Target, a HEPN domain-containing protein from Flavobacteriaceae (possibly a single domain of it): MKPKTHSEHNYEVCEFLLSDGRFYDWVVTTAFYSALHLVQEEIFPFSDDEAFTYSSFEQYFSKQLKEGTKISKHQSTIKLVEQRIKGAGNLYRSLHDMCRTCRYRNYHVSPKKAKVAKSYLDKIRELVDSNVG

Starting antibody Fv: VH: EVKLQQSGAELVKPGASVKLSCTASGFTGTYGYAHWVKQRPGQGLEWIGRIDLSDRKAKYDPKFQGKATITVDMYSNIAYLRLTSLTSEDTAVYYCGRDVSNKGIGLWGAGTTVTVSS VL: DIELTQSPSSVPVTLGESVSISCRSSTSNRYSDSPPVFYWFLQRPGQSPQLLIYYVSYRFSGVSDRFSGSGSGTDFTLRISRVEAGDFGVYYCLQHISSLYTFGSGTKLEIK

Predicted starting complex, target first:
């Protein structure tokens, strides 16, 4: 019996809140966190050509900074997601931006926007399930 | 279903060259490495080299510098191994392998037998 | 140059027994803050190699929990519990350092 992952836990909360219909901003938020954990579990650990093993986006970006990267952590994360899970980069970006908007700008989220967030999460789950390299 | 299909057996003369192919099907990604591995009859595995699918740059074990050339055609999803100046020491099974989700060489072809016969 | 020495070269095992296979690297890991990039493979008679363990101790998808990997520095171990008929063959370790990959010498697991 496998323990429930953080992604699965957030997925269940996301589905419950969407069905409940009272907290659409939290549908978006849990959809993003479900996607975040899912892509982390799929991507990490991985090693680069120099045989350095990365365990998180934070560690990956930290090493890129030491190597002189000019892009933000957010941009670096999106690029890595797209590189390791083809087609997921823009979906992840959209979920991240929707989550930031409802957490920091405006918690009012329409049912339509909440359903879009859920569909992006579902598409990322499909991409991870078929990801072989 | 993800598969690697390797080209058929080769019987070649000393001094000749041969080009082996490895066709990948069912892949959705375009990153990682394609590897080539040699196994002489009754012997262990020897890593020949790999090609980075993202930039098409290959790296080789020093033993195979000048002997082996690895290339890839990303449109047809075929990796190649070219062996030159063949000798009896090149008689072996040659496997191709692909990295699976950053977890090492998780997918292997069935191997191609090369026999160098005078 | 990296050399991986496996021991024993051959080990006879009775079905249901447990066995350990060792791999020693001539080169320690380059990074104190990164685990070694180290793998175990099984090659059954007449078959291609198959991946069992990656990054020292992670089991590849579909691999039985009877297989476990461990190690640090230059010494690495594969343990096989409750050996089954399908476990017989040759086991290889593989290490990745600085763009190069090196296979170990091999350990043949055979029925006693």
């Amino acid at each position: 019996m496998k323990p429930k992952t953080h992604s699965e836990h957030n997925y269940e909360v996301c589905e419950f809140l969407l069905s409940d219909g009272r907290f659409y901003d939290w549908v978006v938020t849990t959809a993003f966190y479900s996607a975040l954990h899912l892509v982390q579990e799929e991507i990490f650990p991985f090693s680069d050509d120099e045989a350095f093993t990365y365990s998180s986006f934070e560690q990956y970006f930290s090493k890129q900074l030491k190597e002189g990267t000019k892009i933000s952590k957010h941009q670096s994360t999106i690029k890595l997601v797209e590189q390791r899970i083809k087609g997921a980069g823009n979906l992840y970006r959209s979920l991240h931006d929707m989550c930031r908007t409802c957490r920091y700008r405006n918690y009012h989220v329409s049912p339509k926007k909440a359903k879009v967030a859920k569909s992006y999460l579902d598409k990322i789950r499909e991409l991870v399930d078929s990801n072989v390299g | 279903e993800v598969k690697l299909q390797q080209s058929g057996a080769e019987l070649v003369k000393p001094g000749a060259s041969v080009k082996l192919s490895c066709t990948a099907s069912g892949f959705t990604g375009t990153y990682g490495y394609a590897h080539w591995v040699k196994q002489r009859p009754g012997q262990g595995l020897e890593w020949i080299g790999r090609i980075d699918l993202s930039d098409r740059k290959a790296k080789y074990d020093p033993k195979f510098q000048g002997k082996a050339t690895i290339t890839v055609d990303m449109y047809s999803n075929i990796a190649y191994l070219r062996l030159t100046s063949l000798t009896s020491e090149d008689t072996a099974v040659y496997y191709c392998g692909r990295d699976v989700s950053n977890k090492g060489i998780g997918l292997w072809g069935a191997g191609t037998t090369v026999t160098v016969s005078s | 140059d990296i050399e991986l020495t496996q021991s024993p070269s051959s080990v006879p095992v009775t079905l249901g027994e447990s066995v350990s296979i060792s791999c020693r690297s001539s080169t320690s890991n380059r990074y104190s803050d990164s685990p070694p990039v180290f793998y175990w493979f099984l090659q059954r008679p007449g078959q291609s190699p198959q991946l069992l363990i990656y990054y020292v101790s992670y089991r590849f998808s579909g691999v039985s929990d009877r297989f476990s990997g461990s190690g640090s520095g230059t010494d690495f171990t594969l343990r096989i519990s409750r050996v089954e008929a399908g476990d017989f063959g040759v086991y290889y370790c593989l290490q990745h350092i600085s763009s190069l990959y090196t296979f170990g010498s091999g350990t043949k697991l055979e029925i006693k």

The site centered on target residues F44–T53, a stretch of strand and loop containing the acidic D48, D49 and E50. It also took in helical residues, including E41–I43, Q59, Q83 and R84, and the C-terminal N131–G133. Numbering is sequential along each chain; binder residues are marked heavy or light, and unmarked residues belong to the target.

No binding measurements entered this work; all structures and effects were predicted. Each step modified the parent, meaning the best design up to that point.

## Step 1

Modeling suggested that light V37I+Y55V+Y58R+S99N loosened binding relative to the parent. Light V37 had rested against A51, light Y55 and Y58 against P45, and light S99 had hydrogen-bonded to D49. The variant could not be placed reliably on the target, so the cause remained unclear. The starting design stayed the parent.

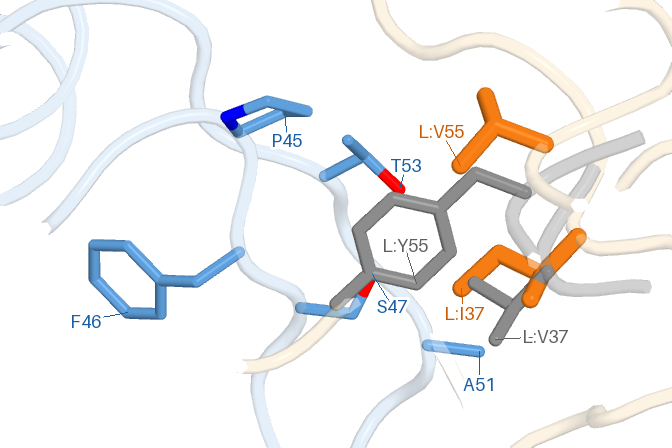
Light Y55V+V37I near target P45, F46, S47, A51 and T53, with old side chains gray, new ones orange and target residues blue. Dashes in these pictures mark polar contacts in a single prediction; the description keeps to bonds found in a majority of the models.

## Step 2

Heavy N102R+light S98P favored predicted binding and was carried forward. The heavy-chain arginine kept contact with F46 but gave up the asparagine's hydrogen bond to R84. Light P98 settled against E50, which the serine had only grazed, while light S99 lost a bond to the D49 backbone. Proline may have stiffened the loop, but neither substitution was tested alone.

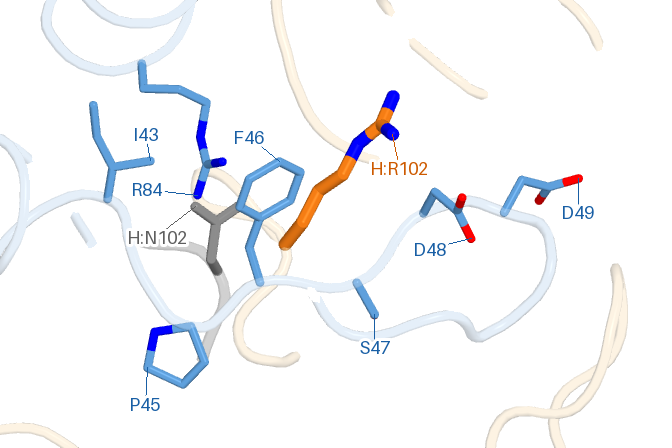
Heavy N102R with target F46, S47, D49 and R84.

## Step 3

Heavy S101Y+light S34V+P35S+H96L severely impaired predicted binding and was discarded. In the parent, heavy S101 had bonded through its backbone to R84, light S34 and P35 had lain along F52–T53, and light H96 had bonded to the D49 backbone. Losing polar side chains may have been costly, but no dependable model of the complex emerged.

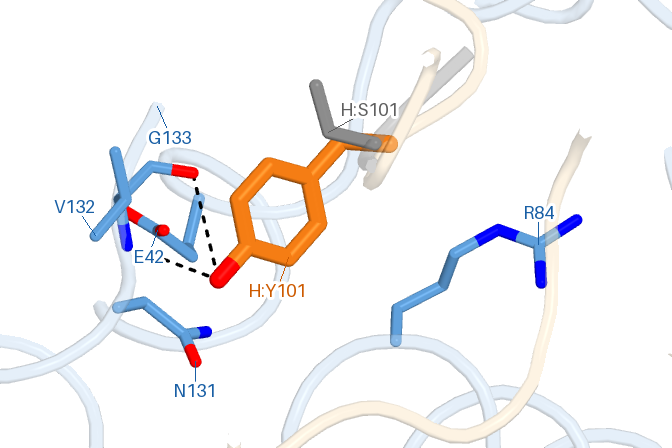
Heavy S101Y beside target R84 and N131–G133.

## Step 4

With light P35L+V37P+Y55V+H96R, predicted binding improved, giving a new parent. Light R96 formed a salt bridge with D49 and hydrogen bonds to the S47 and D48 backbone, a natural fit for an acidic loop. Light L35 made a backbone hydrogen bond to T53, and light P37 kept the valine's contacts with S47 and A51. Light V55 still touched P45 and T53 but relinquished F46 and S47. Heavy K103 now reached I43 and light Y54 reached P45, suggesting that the interface had resettled around the smaller side chain.

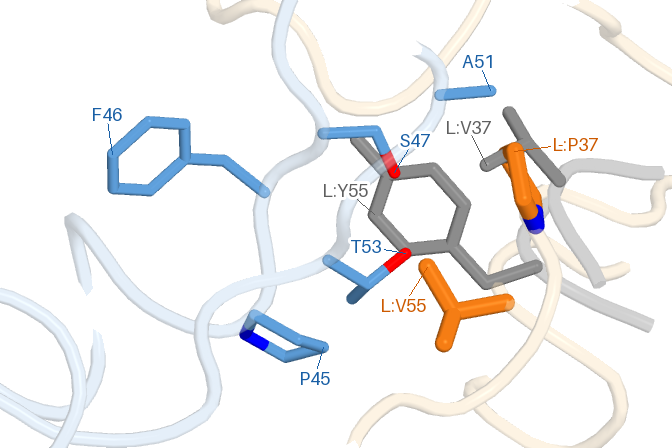
Light Y55V+V37P with target P45–S47, A51 and T53.

## Step 5

The models indicated that heavy G29F+Y31I+light N29Y+F60K tightened binding, and the set was retained. Light Y29 contacted A51 and bonded to its backbone, where asparagine had made no lasting contact. Heavy I31 stayed against R84 without the tyrosine's bonds to the Q83 and R84 backbone. Heavy F29 remained off the target, and light K60 largely withdrew from G133. Heavy R98 and V100 gained contacts with the target's C-terminus, although some others were lost elsewhere. Individual contributions were unresolved.

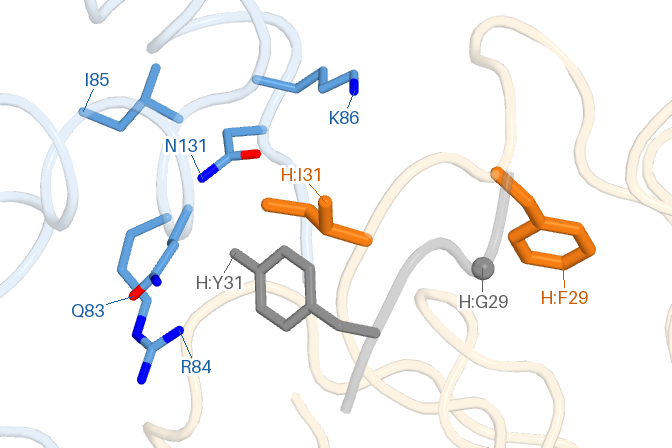
Heavy Y31I+G29F near target Q83–K86 and N131.

## Step 6

Heavy I105Y+light Y29R disfavored predicted binding and was not kept. Light R29 lost the tyrosine's hold on A51, while heavy Y105 merely brushed G133, where isoleucine had made no stable contact. Heavy K103 also disengaged from F44. The result was consistent with a useful role for light Y29, without isolating it.

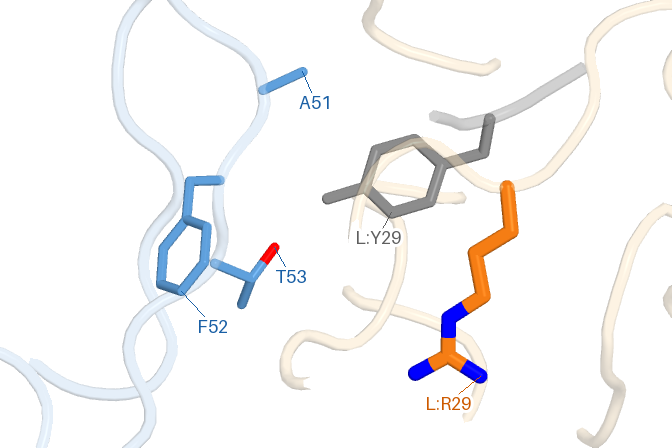
Light Y29R beside target A51, F52 and T53.

## Step 7

Heavy G104F, on its own, improved predicted binding and joined the parent. Direct contacts did not explain this, since both glycine and phenylalanine only skimmed G133. Nearby, heavy R102 gained a backbone-to-backbone hydrogen bond with S47, heavy K103 shifted its packing from F44 to F46, and light R96 moved against S47. Replacing a flexible glycine may have steadied CDR-H3.

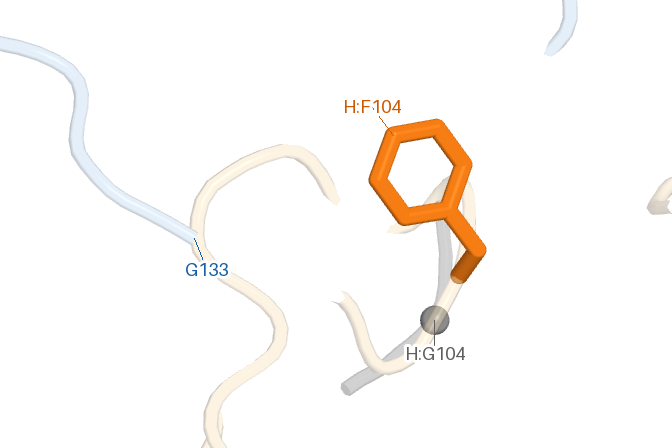
Heavy G104F near target G133.

## Step 8

With heavy V100L+R102W+K103Y+F104Y, predicted binding deteriorated sharply, and the parent stood. Heavy K103 had lain across I43, P45 and F46 and bonded to the backbone of E41, E42 and F44; tyrosine lost all of this and only grazed S47. Lysine's slender chain and terminal amine plausibly suited those backbone carbonyls better than a ring. In addition, heavy W102 left F46 and S47 for R84, heavy L100 lost N131, and heavy Y104 stayed clear of the target.

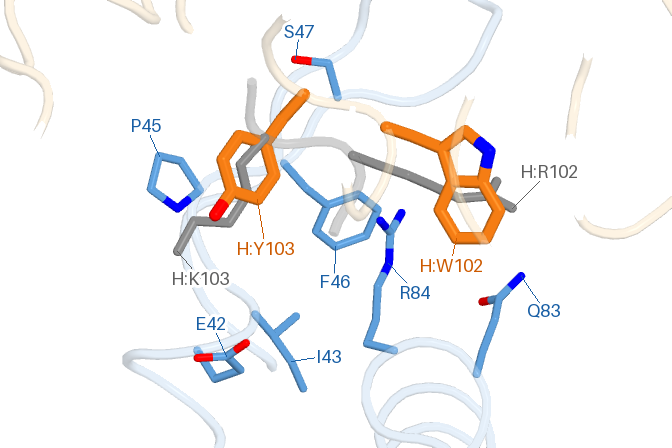
Heavy K103Y+R102W with target E42, I43, P45–S47 and R84.

## Step 9

The modeled complex suggested that light S99Y loosened binding, so serine was kept. The tyrosine preserved the backbone bond with D49, added packing against D49 and E50, and hydrogen-bonded to E50. However, heavy K59 lost its salt bridge with D49, and heavy R102 let go of F46 and S47. The bulky ring apparently disturbed more valuable interactions than it supplied.

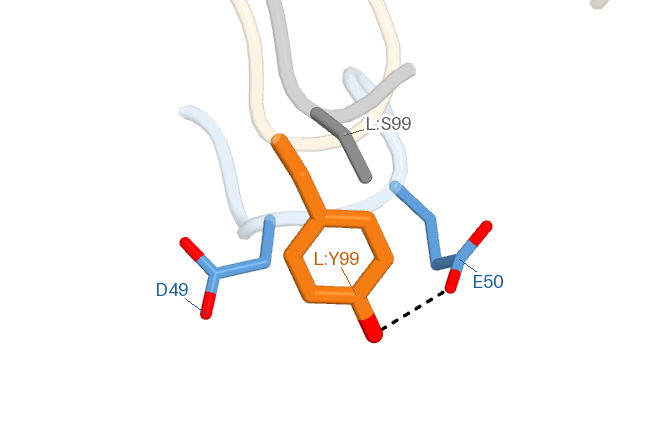
Light S99Y beside target D49 and E50.

## Step 10

Heavy F104G+light Y29N+P36A+V55Y strongly disfavored predicted binding and was dropped. Light N29 lost the bond to A51, light A36 lost the proline's marginal contact with T53, and heavy G104 remained at the fringe of G133. Light Y55 regained F46 and S47. Heavy R102 left F46 and paired with D49, while heavy R50 and K59 lost their salt bridges to it, a rearrangement that may have contributed to the decline.

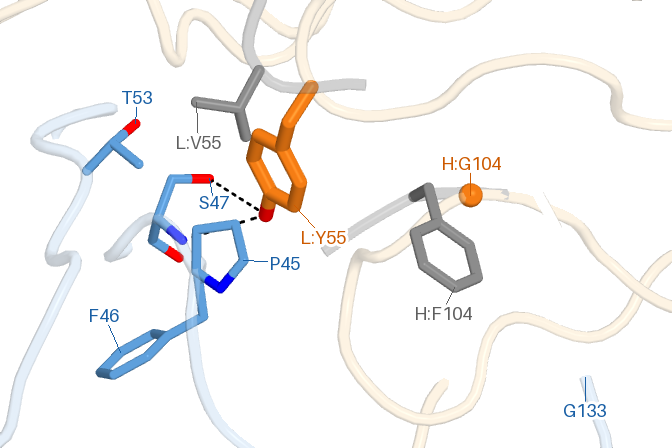
Light V55Y+heavy F104G with target P45–S47, T53 and G133.

## Step 11

Heavy R102L+F104S+light Y29F+I97L impaired predicted binding, leaving the parent unchanged. Heavy L102 kept the F46 and S47 contacts and removed a positive charge from beside R84, but any benefit was insufficient. Light F29, lacking the hydroxyl, lost the hydrogen bond to A51. Heavy S104 and light L97 remained peripheral, like their predecessors. Loss of the hydroxyl or of the heavy F104 ring could have been responsible.

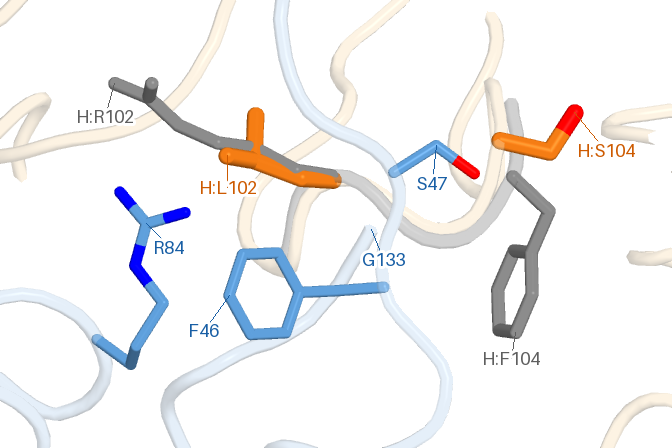
Heavy R102L+F104S near target F46, S47, R84 and G133.

## Step 12

With light P37V+V55Y, which restored the starting residues, predicted binding fell steeply, and the pair was rejected. Light V37 touched S47 and A51 as proline had, and light Y55 again reached F46 and hydrogen-bonded to S47. Yet heavy R102 lost its bond with S47, and heavy K103 lost I43 and its bond to F44. As in step 10, the tyrosine may have competed with CDR-H3 for this strand.

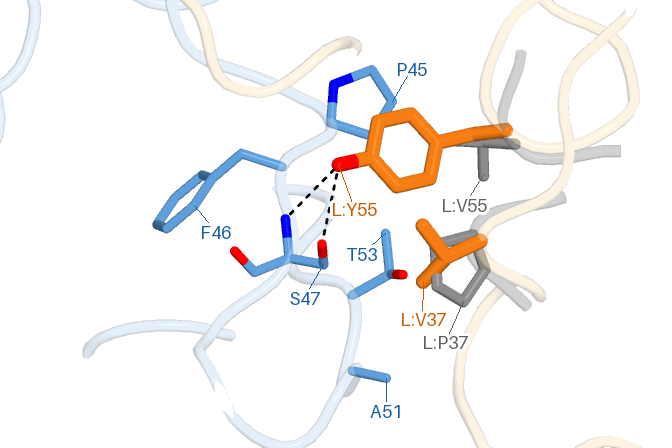
Light V55Y+P37V with target P45–S47, A51 and T53.

## Step 13

Modeling indicated that light S34D+P37S greatly loosened binding, and neither was adopted. Light S34 had lain against F52 and bonded to the T53 backbone; aspartate did neither, perhaps because its charge was unwelcome near an acidic loop. Light S37 exchanged packing against S47 and A51 for hydrogen bonds to S47 and T53. Light Y29 lost its bond to A51, light D33 its bond to Q59, and heavy K59 its salt bridge with D49.

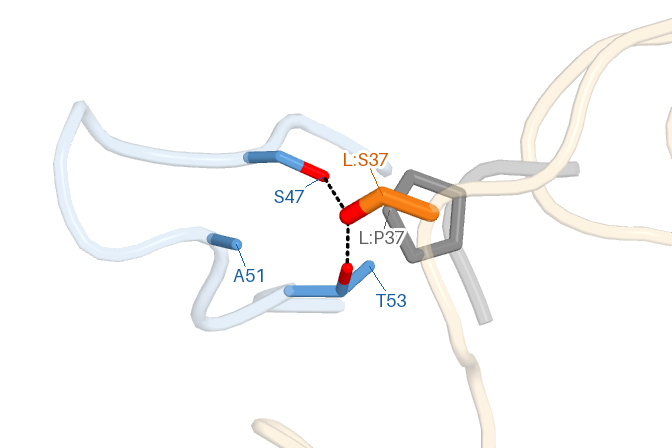
Light P37S beside target S47, A51 and T53.

## Step 14

Heavy V100Y+R102L+light Y31L+Y58M disfavored predicted binding and was set aside. Heavy Y100 added hydrogen bonds to N131 and the R84 backbone, heavy L102 added packing against R84, and light M58 preserved contact with P45. Light L31 kept F52 but lost the tyrosine's contact with A51 and bond to the E50 backbone, and light D33 slipped off F52. These CDR-L1 losses may have outweighed the gains.

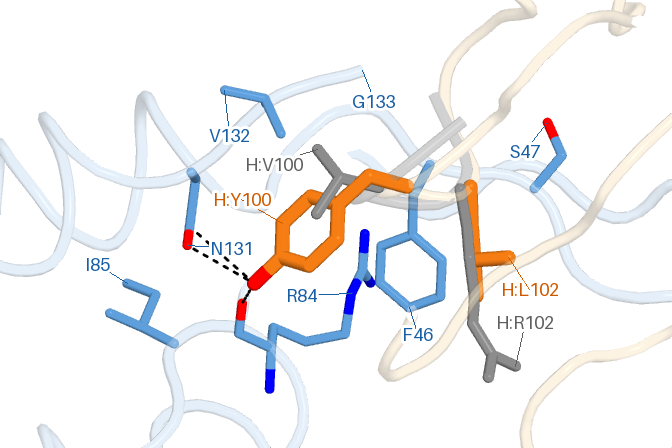
Heavy V100Y+R102L with target F46, S47, R84 and N131–G133.

## Step 15

Light R96H, a single reversion, impaired predicted binding, so arginine was retained. Histidine touched D49 and A51 but lacked the salt bridge with D49 and the bonds to the S47 and D48 backbone. Heavy K103 also lost its hold on E41 and I43. The shorter, largely neutral side chain apparently could not replace arginine's reach and charge.

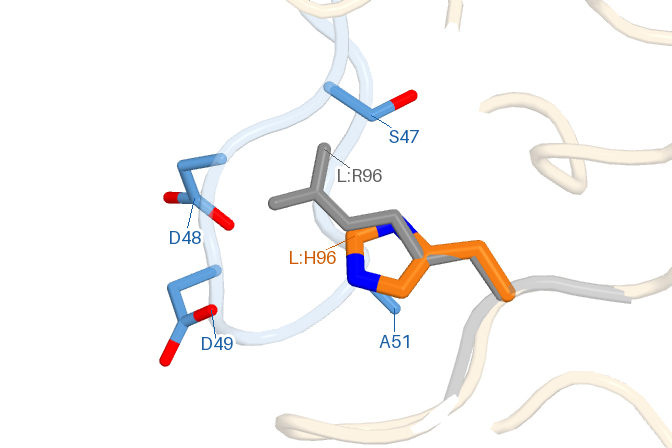
Light R96H with target S47, D48, D49 and A51.

## Resulting design

The best design was the one from step 7, with a confidently modeled interface and far better predicted binding than the start. It carried heavy G29F+Y31I+N102R+G104F and light N29Y+P35L+V37P+Y55V+F60K+H96R+S98P.

Its sequence: VH: EVKLQQSGAELVKPGASVKLSCTASGFTFTIGYAHWVKQRPGQGLEWIGRIDLSDRKAKYDPKFQGKATITVDMYSNIAYLRLTSLTSEDTAVYYCGRDVSRKFIGLWGAGTTVTVSS VL: DIELTQSPSSVPVTLGESVSISCRSSTSYRYSDSLPPFYWFLQRPGQSPQLLIYVVSYRKSGVSDRFSGSGSGTDFTLRISRVEAGDFGVYYCLQRIPSLYTFGSGTKLEIK

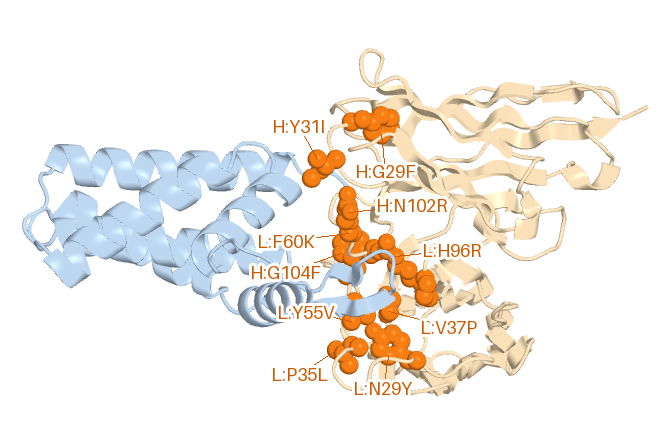
The final complex, with the target pale blue, the binder pale orange and side chains differing from the start as orange spheres.

## What the predictions favored

The predictions favored positive charge around target D49, supplied by heavy R50, heavy K59 and light R96, with a small serine at light 99. Exposed target backbone was served by hydrogen-bond donors: heavy K103 at E41, E42 and F44, and tyrosines at light 29 and 31 along E50–A51. Compact light P37 and V55 were preferred as a pair against the strands, with light S34 beside F52–T53. Heavy R102 held F46 and S47, and heavy R98 and V100 held the C-terminus. Phenylalanine outperformed glycine at heavy 104, probably indirectly.

Single substitutions gave the firmest evidence, supporting heavy F104, light R96 and light S99. From combined substitutions, the predictions argued more tentatively against tyrosine at heavy 103 or light 55, aspartate at light 34, and removing the CDR-L1 tyrosines. Added local contacts repeatedly failed to improve predicted binding when the D49 salt bridges or the hold of CDR-H3 on the target were disturbed.